Side-chain replacements in a minibinder against a bacterial acyltransferase

The target was acyl-[acyl-carrier-protein]--UDP-N-acetylglucosamine O-acyltransferase from a Pseudomonadota bacterium.

Target sequence: MGNDNWIMAYVHIAHDCQVGNNTIFANNTTLGGHVEVGDNVIFGGFSGAHQFCKIGAHSFLGMYSGVARDLPPYVIVMGQPAEPRGINPLGFKKKRFLKGSNKEH

Starting binder: QHPLFEDEDESPEERFVLAFLQELFDIIEQLKSKGDPDDPTARRNINYALNLLEAVLENYGFDSAEFKAFKKRLKKLKKQ

The two are predicted to dock like this:
Amino acid sequence: MGNDNWIMAYVHIAHDCQVGNNTIFANNTTLGGHVEVGDNVIFGGFSGAHQFCKIGAHSFLGMYSGVARDLPPYVIVMGQPAEPRGINPLGFKKKRFLKGSNKEH
Amino acid sequence: QHPLFEDEDESPEERFVLAFLQELFDIIEQLKSKGDPDDPTARRNINYALNLLEAVLENYGFDSAEFKAFKKRLKKLKKQ
Repeated sequence: MGNDNWIMAYVHIAHDCQVGNNTIFANNTTLGGHVEVGDNVIFGGFSGAHQFCKIGAHSFLGMYSGVARDLPPYVIVMGQPAEPRGINPLGFKKKRFLKGSNKEH
Repeated sequence: QHPLFEDEDESPEERFVLAFLQELFDIIEQLKSKGDPDDPTARRNINYALNLLEAVLENYGFDSAEFKAFKKRLKKLKKQ
């Protein structure tokens, strides 16, 4: 288990998992065995990962989302089964053209 | 493609973003309520989540009242 991780109640991290730094595990998150979690991953409540999955850094798993395959870094998954729904924008330049809006930021 | 003739008040993309913002706010509130504000771990995790929240709000520019309400919530939350 790396440093600066926040683990809420009822989190289960099975055997042989490798967890990076600065992660957040909301309530009732469950990892199968041999799961690898990158830095700055956020697990929403009741989310989880199947054994042997690799969760890329800066990814987010939405509430109730269970993943059964590796996630690349900076991916937002939501739903059950978990589906990629977006990209963590912390990996981008802030400003870009806003869809369907005025010049508001 | 065929217009939806106002079947929905918001696009699927906006629904996803609003849901994500709500989940992230809930996580931040839990971190703030359970964490020691002087604990470096609590501060780092809260700050990362706040930065993510801000980046999402800046990356999208929906006009809905709900979206604008999240912008106000963020400003208030950052002053705490």

All structures and effects on binding described here were computational predictions, and none was measured.

The first variant carried F20->V/Y48->G. On the binder's first helix, F20 had rested against target F60, I76 and M78. On the second, Y48 had touched target N40, I42, H58 and L90 and hydrogen-bonded to H58 and N88. The pair left the predicted hold on the target looser than the starting design's. No reliable bound arrangement emerged, probably because both aromatic rings were gone, though their effects could not be separated.

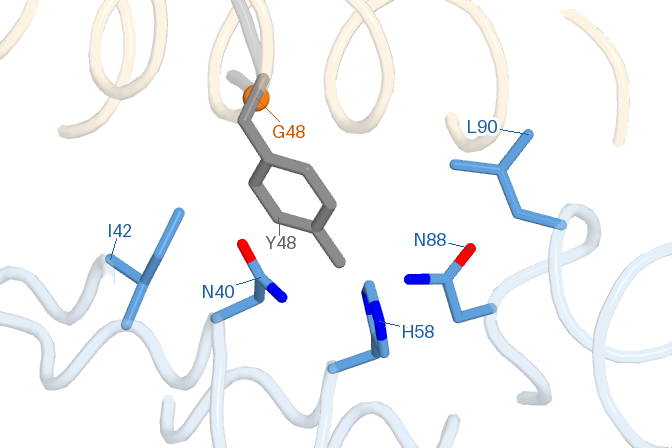
Y48->G near target N40, I42, H58, N88 and L90, with the old side chain gray, the new one orange and target residues blue. Each close-up shows one of several predicted models, with close polar atoms joined by dashes; a bond that most other predictions lack is treated as absent in the text.

Y48->S altered that tyrosine alone, at its site around target I42, H58 and N88. In silico, it looked like a large downgrade. The binder again could not be placed with confidence. Serine retained a hydroxyl but presumably lacked the reach for the tyrosine's hydrogen bonds and the surface for its packing.

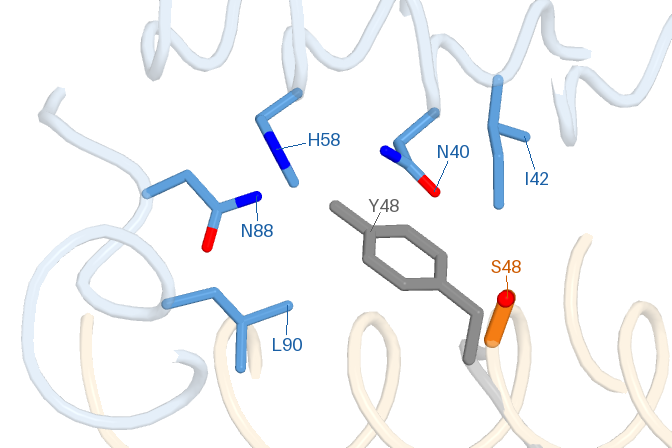
Y48->S beside target N40, I42, H58, N88 and L90.

L31->I changed a first-helix leucine that lay against target W6, M8 and I24. Tighter binding was computed, and this variant became the current lead. Isoleucine kept W6 and I24 but left M8, while binder I27 gained target I24 and binder Q30 lost its hydrogen bond to target N27. The branched shape may have suited this hydrophobic patch, although the contacts alone did not explain the gain.

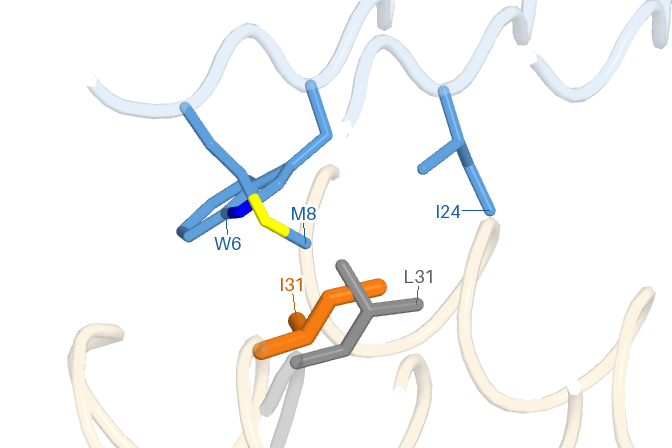
L31->I with target W6, M8 and I24.

I27->L made the reverse exchange one turn away, where the isoleucine touched target I24 and F60. The mutant was expected to bind less avidly than the current lead. Leucine kept I24 but traded F60 for I42, and binder E23 picked up target M78. Since the two side chains were equal in size, the position of the branch probably mattered.

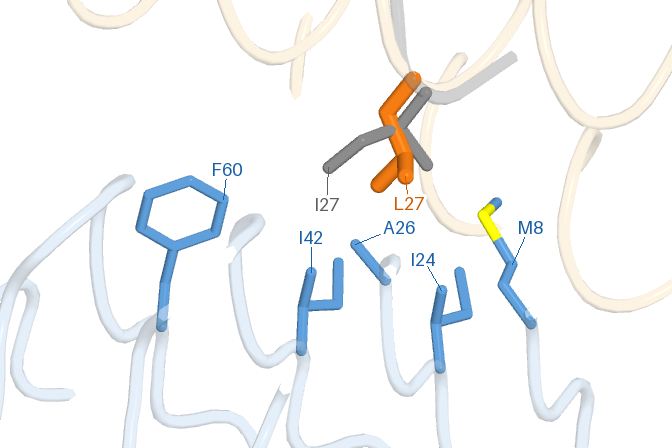
I27->L among target M8, I24, A26, I42 and F60.

I31->Q replaced the isoleucine lying against target W6 and I24. Modelled binding moved sharply downward, and no dependable placement was found. Both leucine and isoleucine had been accommodated here, suggesting that a polar amide was costly to bury against these nonpolar neighbors.

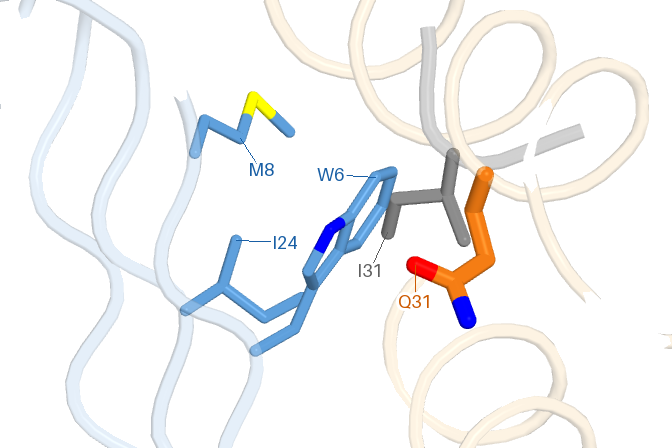
I31->Q next to target W6, M8 and I24.

A49->L/V56->S changed the second helix, where A49 had made no persistent target contact and V56 had touched target P89. The predicted grip became much tighter, and both replacements entered the current lead. L49 reached target I24, S56 only grazed P89, and binder I27 lost target F60. Leucine plausibly filled space that alanine had left empty, but neither replacement was tested alone.

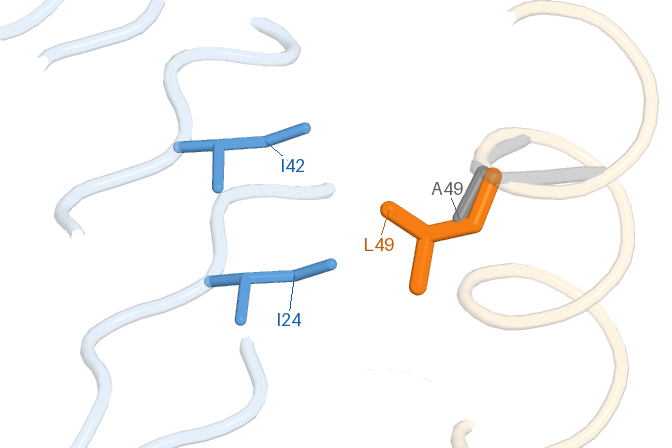
A49->L with target I24 and I42.

Y48->L put an aliphatic side chain in place of the tyrosine bonded to target H58 and N88. The calculation pointed to a major downgrade. Leucine touched target N22 and none of the tyrosine's partners. Binder T41 lost its hydrogen bond to target D4, binder L52 and A55 left target P89, and binder N59 gained target F92. Hydrophobic bulk alone apparently could not keep this helix seated as the phenol ring had.

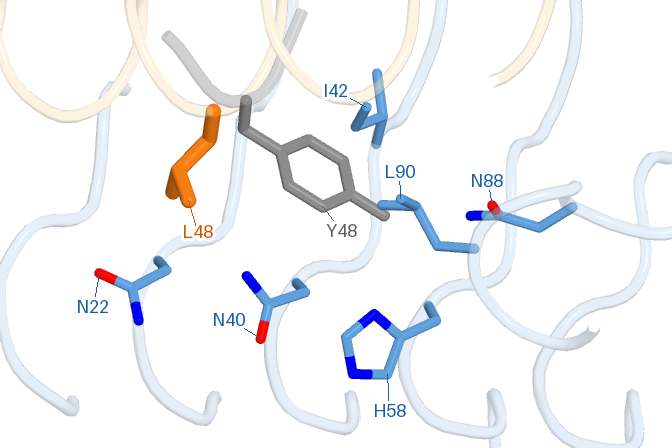
Y48->L amid target N22, N40, I42, H58, N88 and L90.

F20->Y/L49->F enlarged the binder residues facing target F60, I76 and M78 and target I24, respectively. Far weaker binding was computed, with no trustworthy bound structure. An added hydroxyl among nonpolar groups or a rigid ring crowding I24 could each have been responsible.

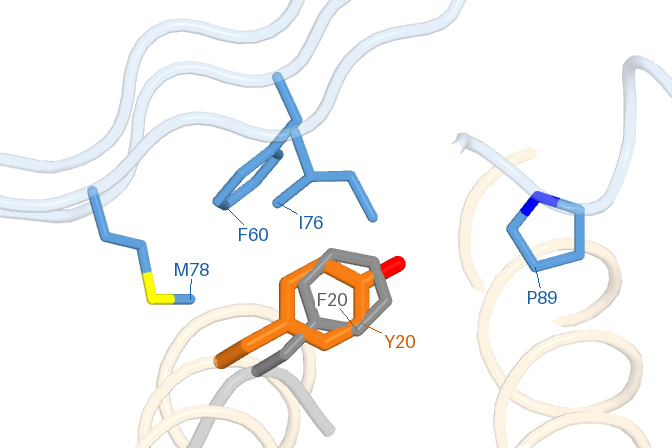
F20->Y near target F60, I76, M78 and P89.

K34->E/N45->L changed a first-helix lysine that only brushed target W6 and a second-helix asparagine that touched target I24 and hydrogen-bonded to the backbone of target D4. The mutant was predicted to bind more avidly and became the current lead. E34 lay against W6 and hydrogen-bonded to it, while L45 gave up the backbone bond and contacted target W6, N22 and I24. Elsewhere, binder D39 reached W6, binder A55 met target K93, binder E58 formed a salt bridge with K93, and binder F20 lost target M78. Fuller enclosure of the tryptophan was a likely benefit, though the credit could not be divided between the replacements.

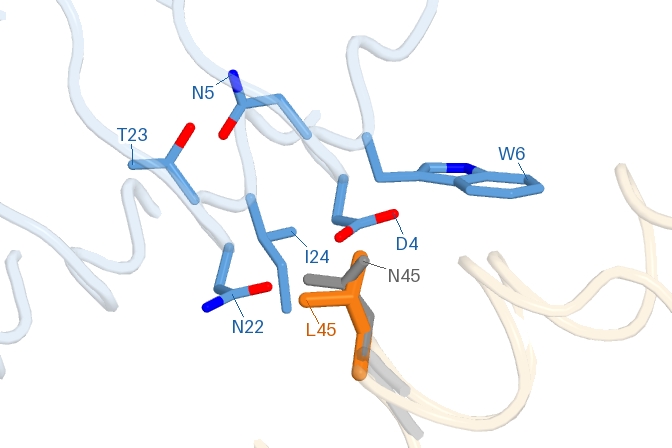
N45->L with target D4, N5, W6, N22, T23 and I24.

Y48->T/L52->I replaced the tyrosine at target H58 and N88 together with a leucine resting on target P89 and L90. Predicted binding fell relative to the current lead. I52 preserved the leucine's partners, whereas T48 made no lasting contact, so the missing tyrosine was the likelier cause.

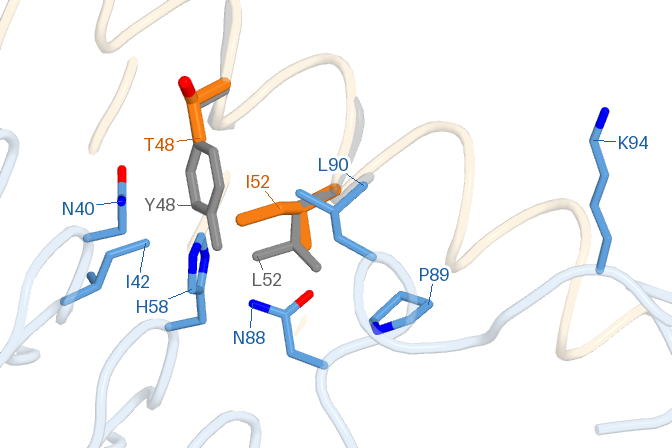
Y48->T/L52->I with target N40, I42, H58, N88, P89, L90 and K94.

E58->R reversed the charge of the second-helix glutamate paired with target K93. The computed hold stayed about as it was, and the replacement was not kept. Arginine found no stable partner and binder A55 lost K93, but binder N59 reached target F92, and binder Y60 met target P89 and hydrogen-bonded to the backbone of target I87. Either these contacts compensated or the salt bridge had been worth little.

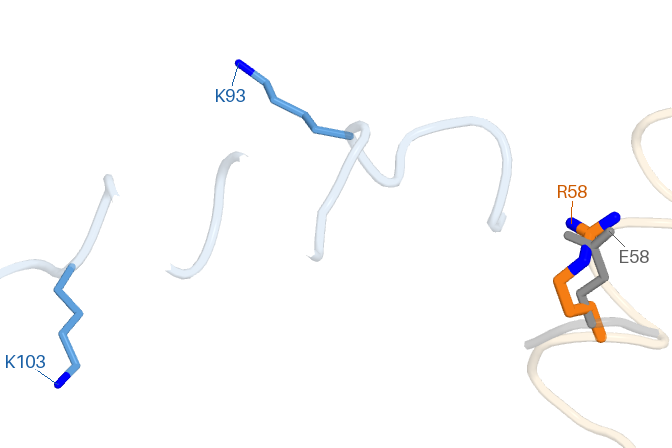
E58->R near target K93 and K103.

E23->Q neutralized a first-helix glutamate that touched target F60, G62 and M63 and hydrogen-bonded to the M63 backbone. In silico, it looked like a wash and was set aside. Glutamine retained F60, M63 and the hydrogen bond, while the G62 contact and those of binder A55 and E58 with target K93 disappeared. Length and hydrogen bonding apparently mattered more here than charge.

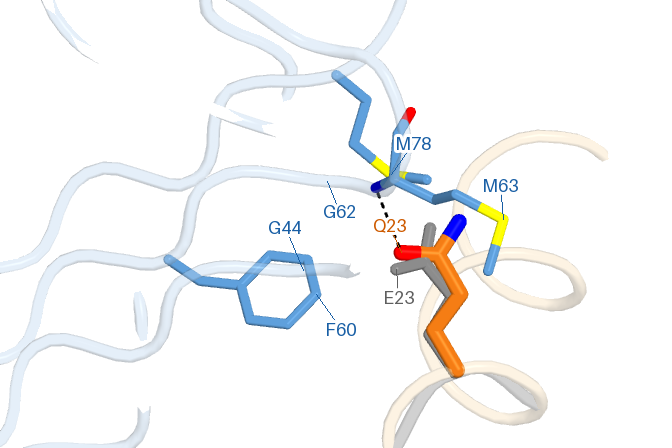
E23->Q with target G44, F60, G62, M63 and M78.

F20->Y/T41->H changed the ring against target F60 and I76 and a second-helix threonine that touched target D4 and W6 and hydrogen-bonded to D4. Weaker binding was computed. Y20 kept the ring's partners, and H41 kept the D4 bond but lost W6. Binder D39, Y48 and L52 also lost target W6, I42 and P89, respectively, although binder Y60 bonded to the backbone of target I87. Looser packing along the second helix may have been the cost, but it could not be assigned to either replacement.

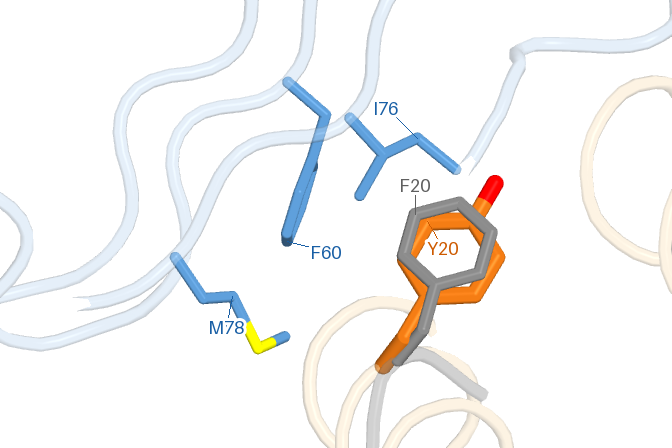
F20->Y beside target F60, I76 and M78.

E8->P altered a binder loop residue with no regular target contact. The mutant was expected to bind about as the current lead did and was not adopted. Proline likewise stayed clear of the target, which probably explained the indifference, and the only contact lost was between binder A55 and target K93.

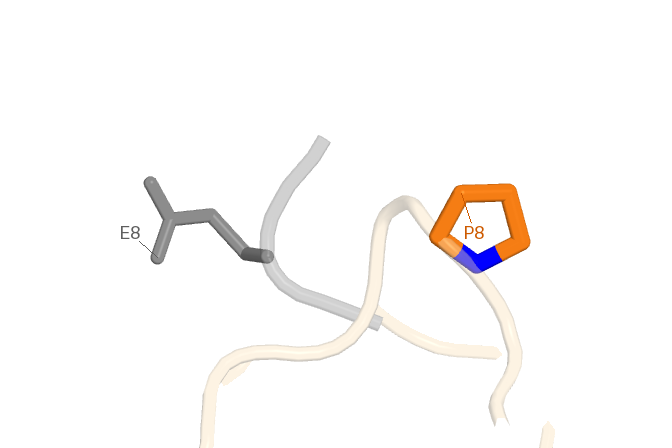
E8->P with the old binder laid onto the new pose and no target residue close enough to be drawn.

A55->S added a hydroxyl to the second-helix alanine touching target P89 and K93. Modelled binding moved neither appreciably up nor down, so alanine stayed. Serine kept P89 and lost K93, further suggesting that the lysine contributed little.

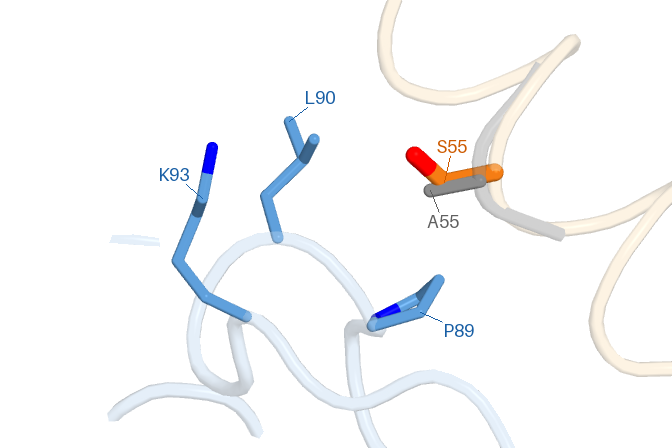
A55->S with target P89, L90 and K93.

R44->H/Y48->V replaced a second-helix arginine salt-bridged to target D4 and the tyrosine bonded to target H58 and N88. The pair left the predicted hold looser. H44 hydrogen-bonded to target N22 instead, and V48 had no consistent partner. Binder F20 regained target M78, while binder E58 lost its bridge to target K93. The decline matched the other losses of Y48, so the value of the arginine remained uncertain.

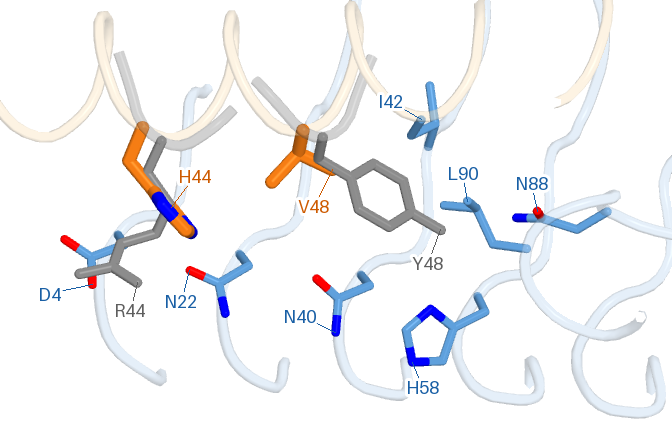
R44->H/Y48->V with target D4, N22, N40, I42, H58, N88 and L90.

The best design overall carried L31->I/K34->E/N45->L/A49->L/V56->S. It had a confidently modelled interface and was predicted to bind far better than the starting binder.

Final binder: QHPLFEDEDESPEERFVLAFLQELFDIIEQIKSEGDPDDPTARRLINYLLNLLEASLENYGFDSAEFKAFKKRLKKLKKQ

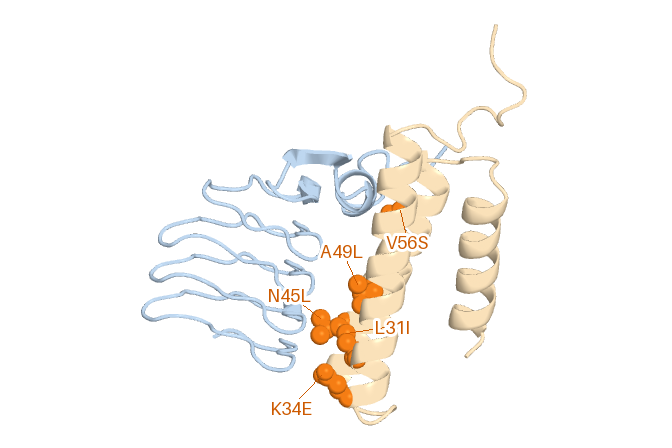
The final complex, with the target pale blue, the binder pale orange and side chains differing from the start as orange spheres.

The predictions favored tyrosine at binder position 48, where it could cover target I42 and L90 while hydrogen-bonding to H58 and N88. Every variant with a smaller residue there fared worse. Around target W6 and I24, they favored aliphatic side chains: isoleucine at binder positions 27 and 31, and leucine at 45 and 49, introduced alongside E34 and S56, respectively. Glutamine at 31 and leucine at 27 were disfavored, as was phenylalanine at 49 in combination with tyrosine at 20.

The favored design also kept binder F16 and F20 on the nonpolar surface around target I76, binder T41 and R44 at target D4, and binder L52 on target P89 and L90. Variants replacing F20, T41, R44 or L52 fared worse, though always with a second replacement present. Binder position 23 accepted glutamate or glutamine for its bond to the target M63 backbone, while the binder's loop position 8 and its contacts with target K93 tolerated change with little predicted effect.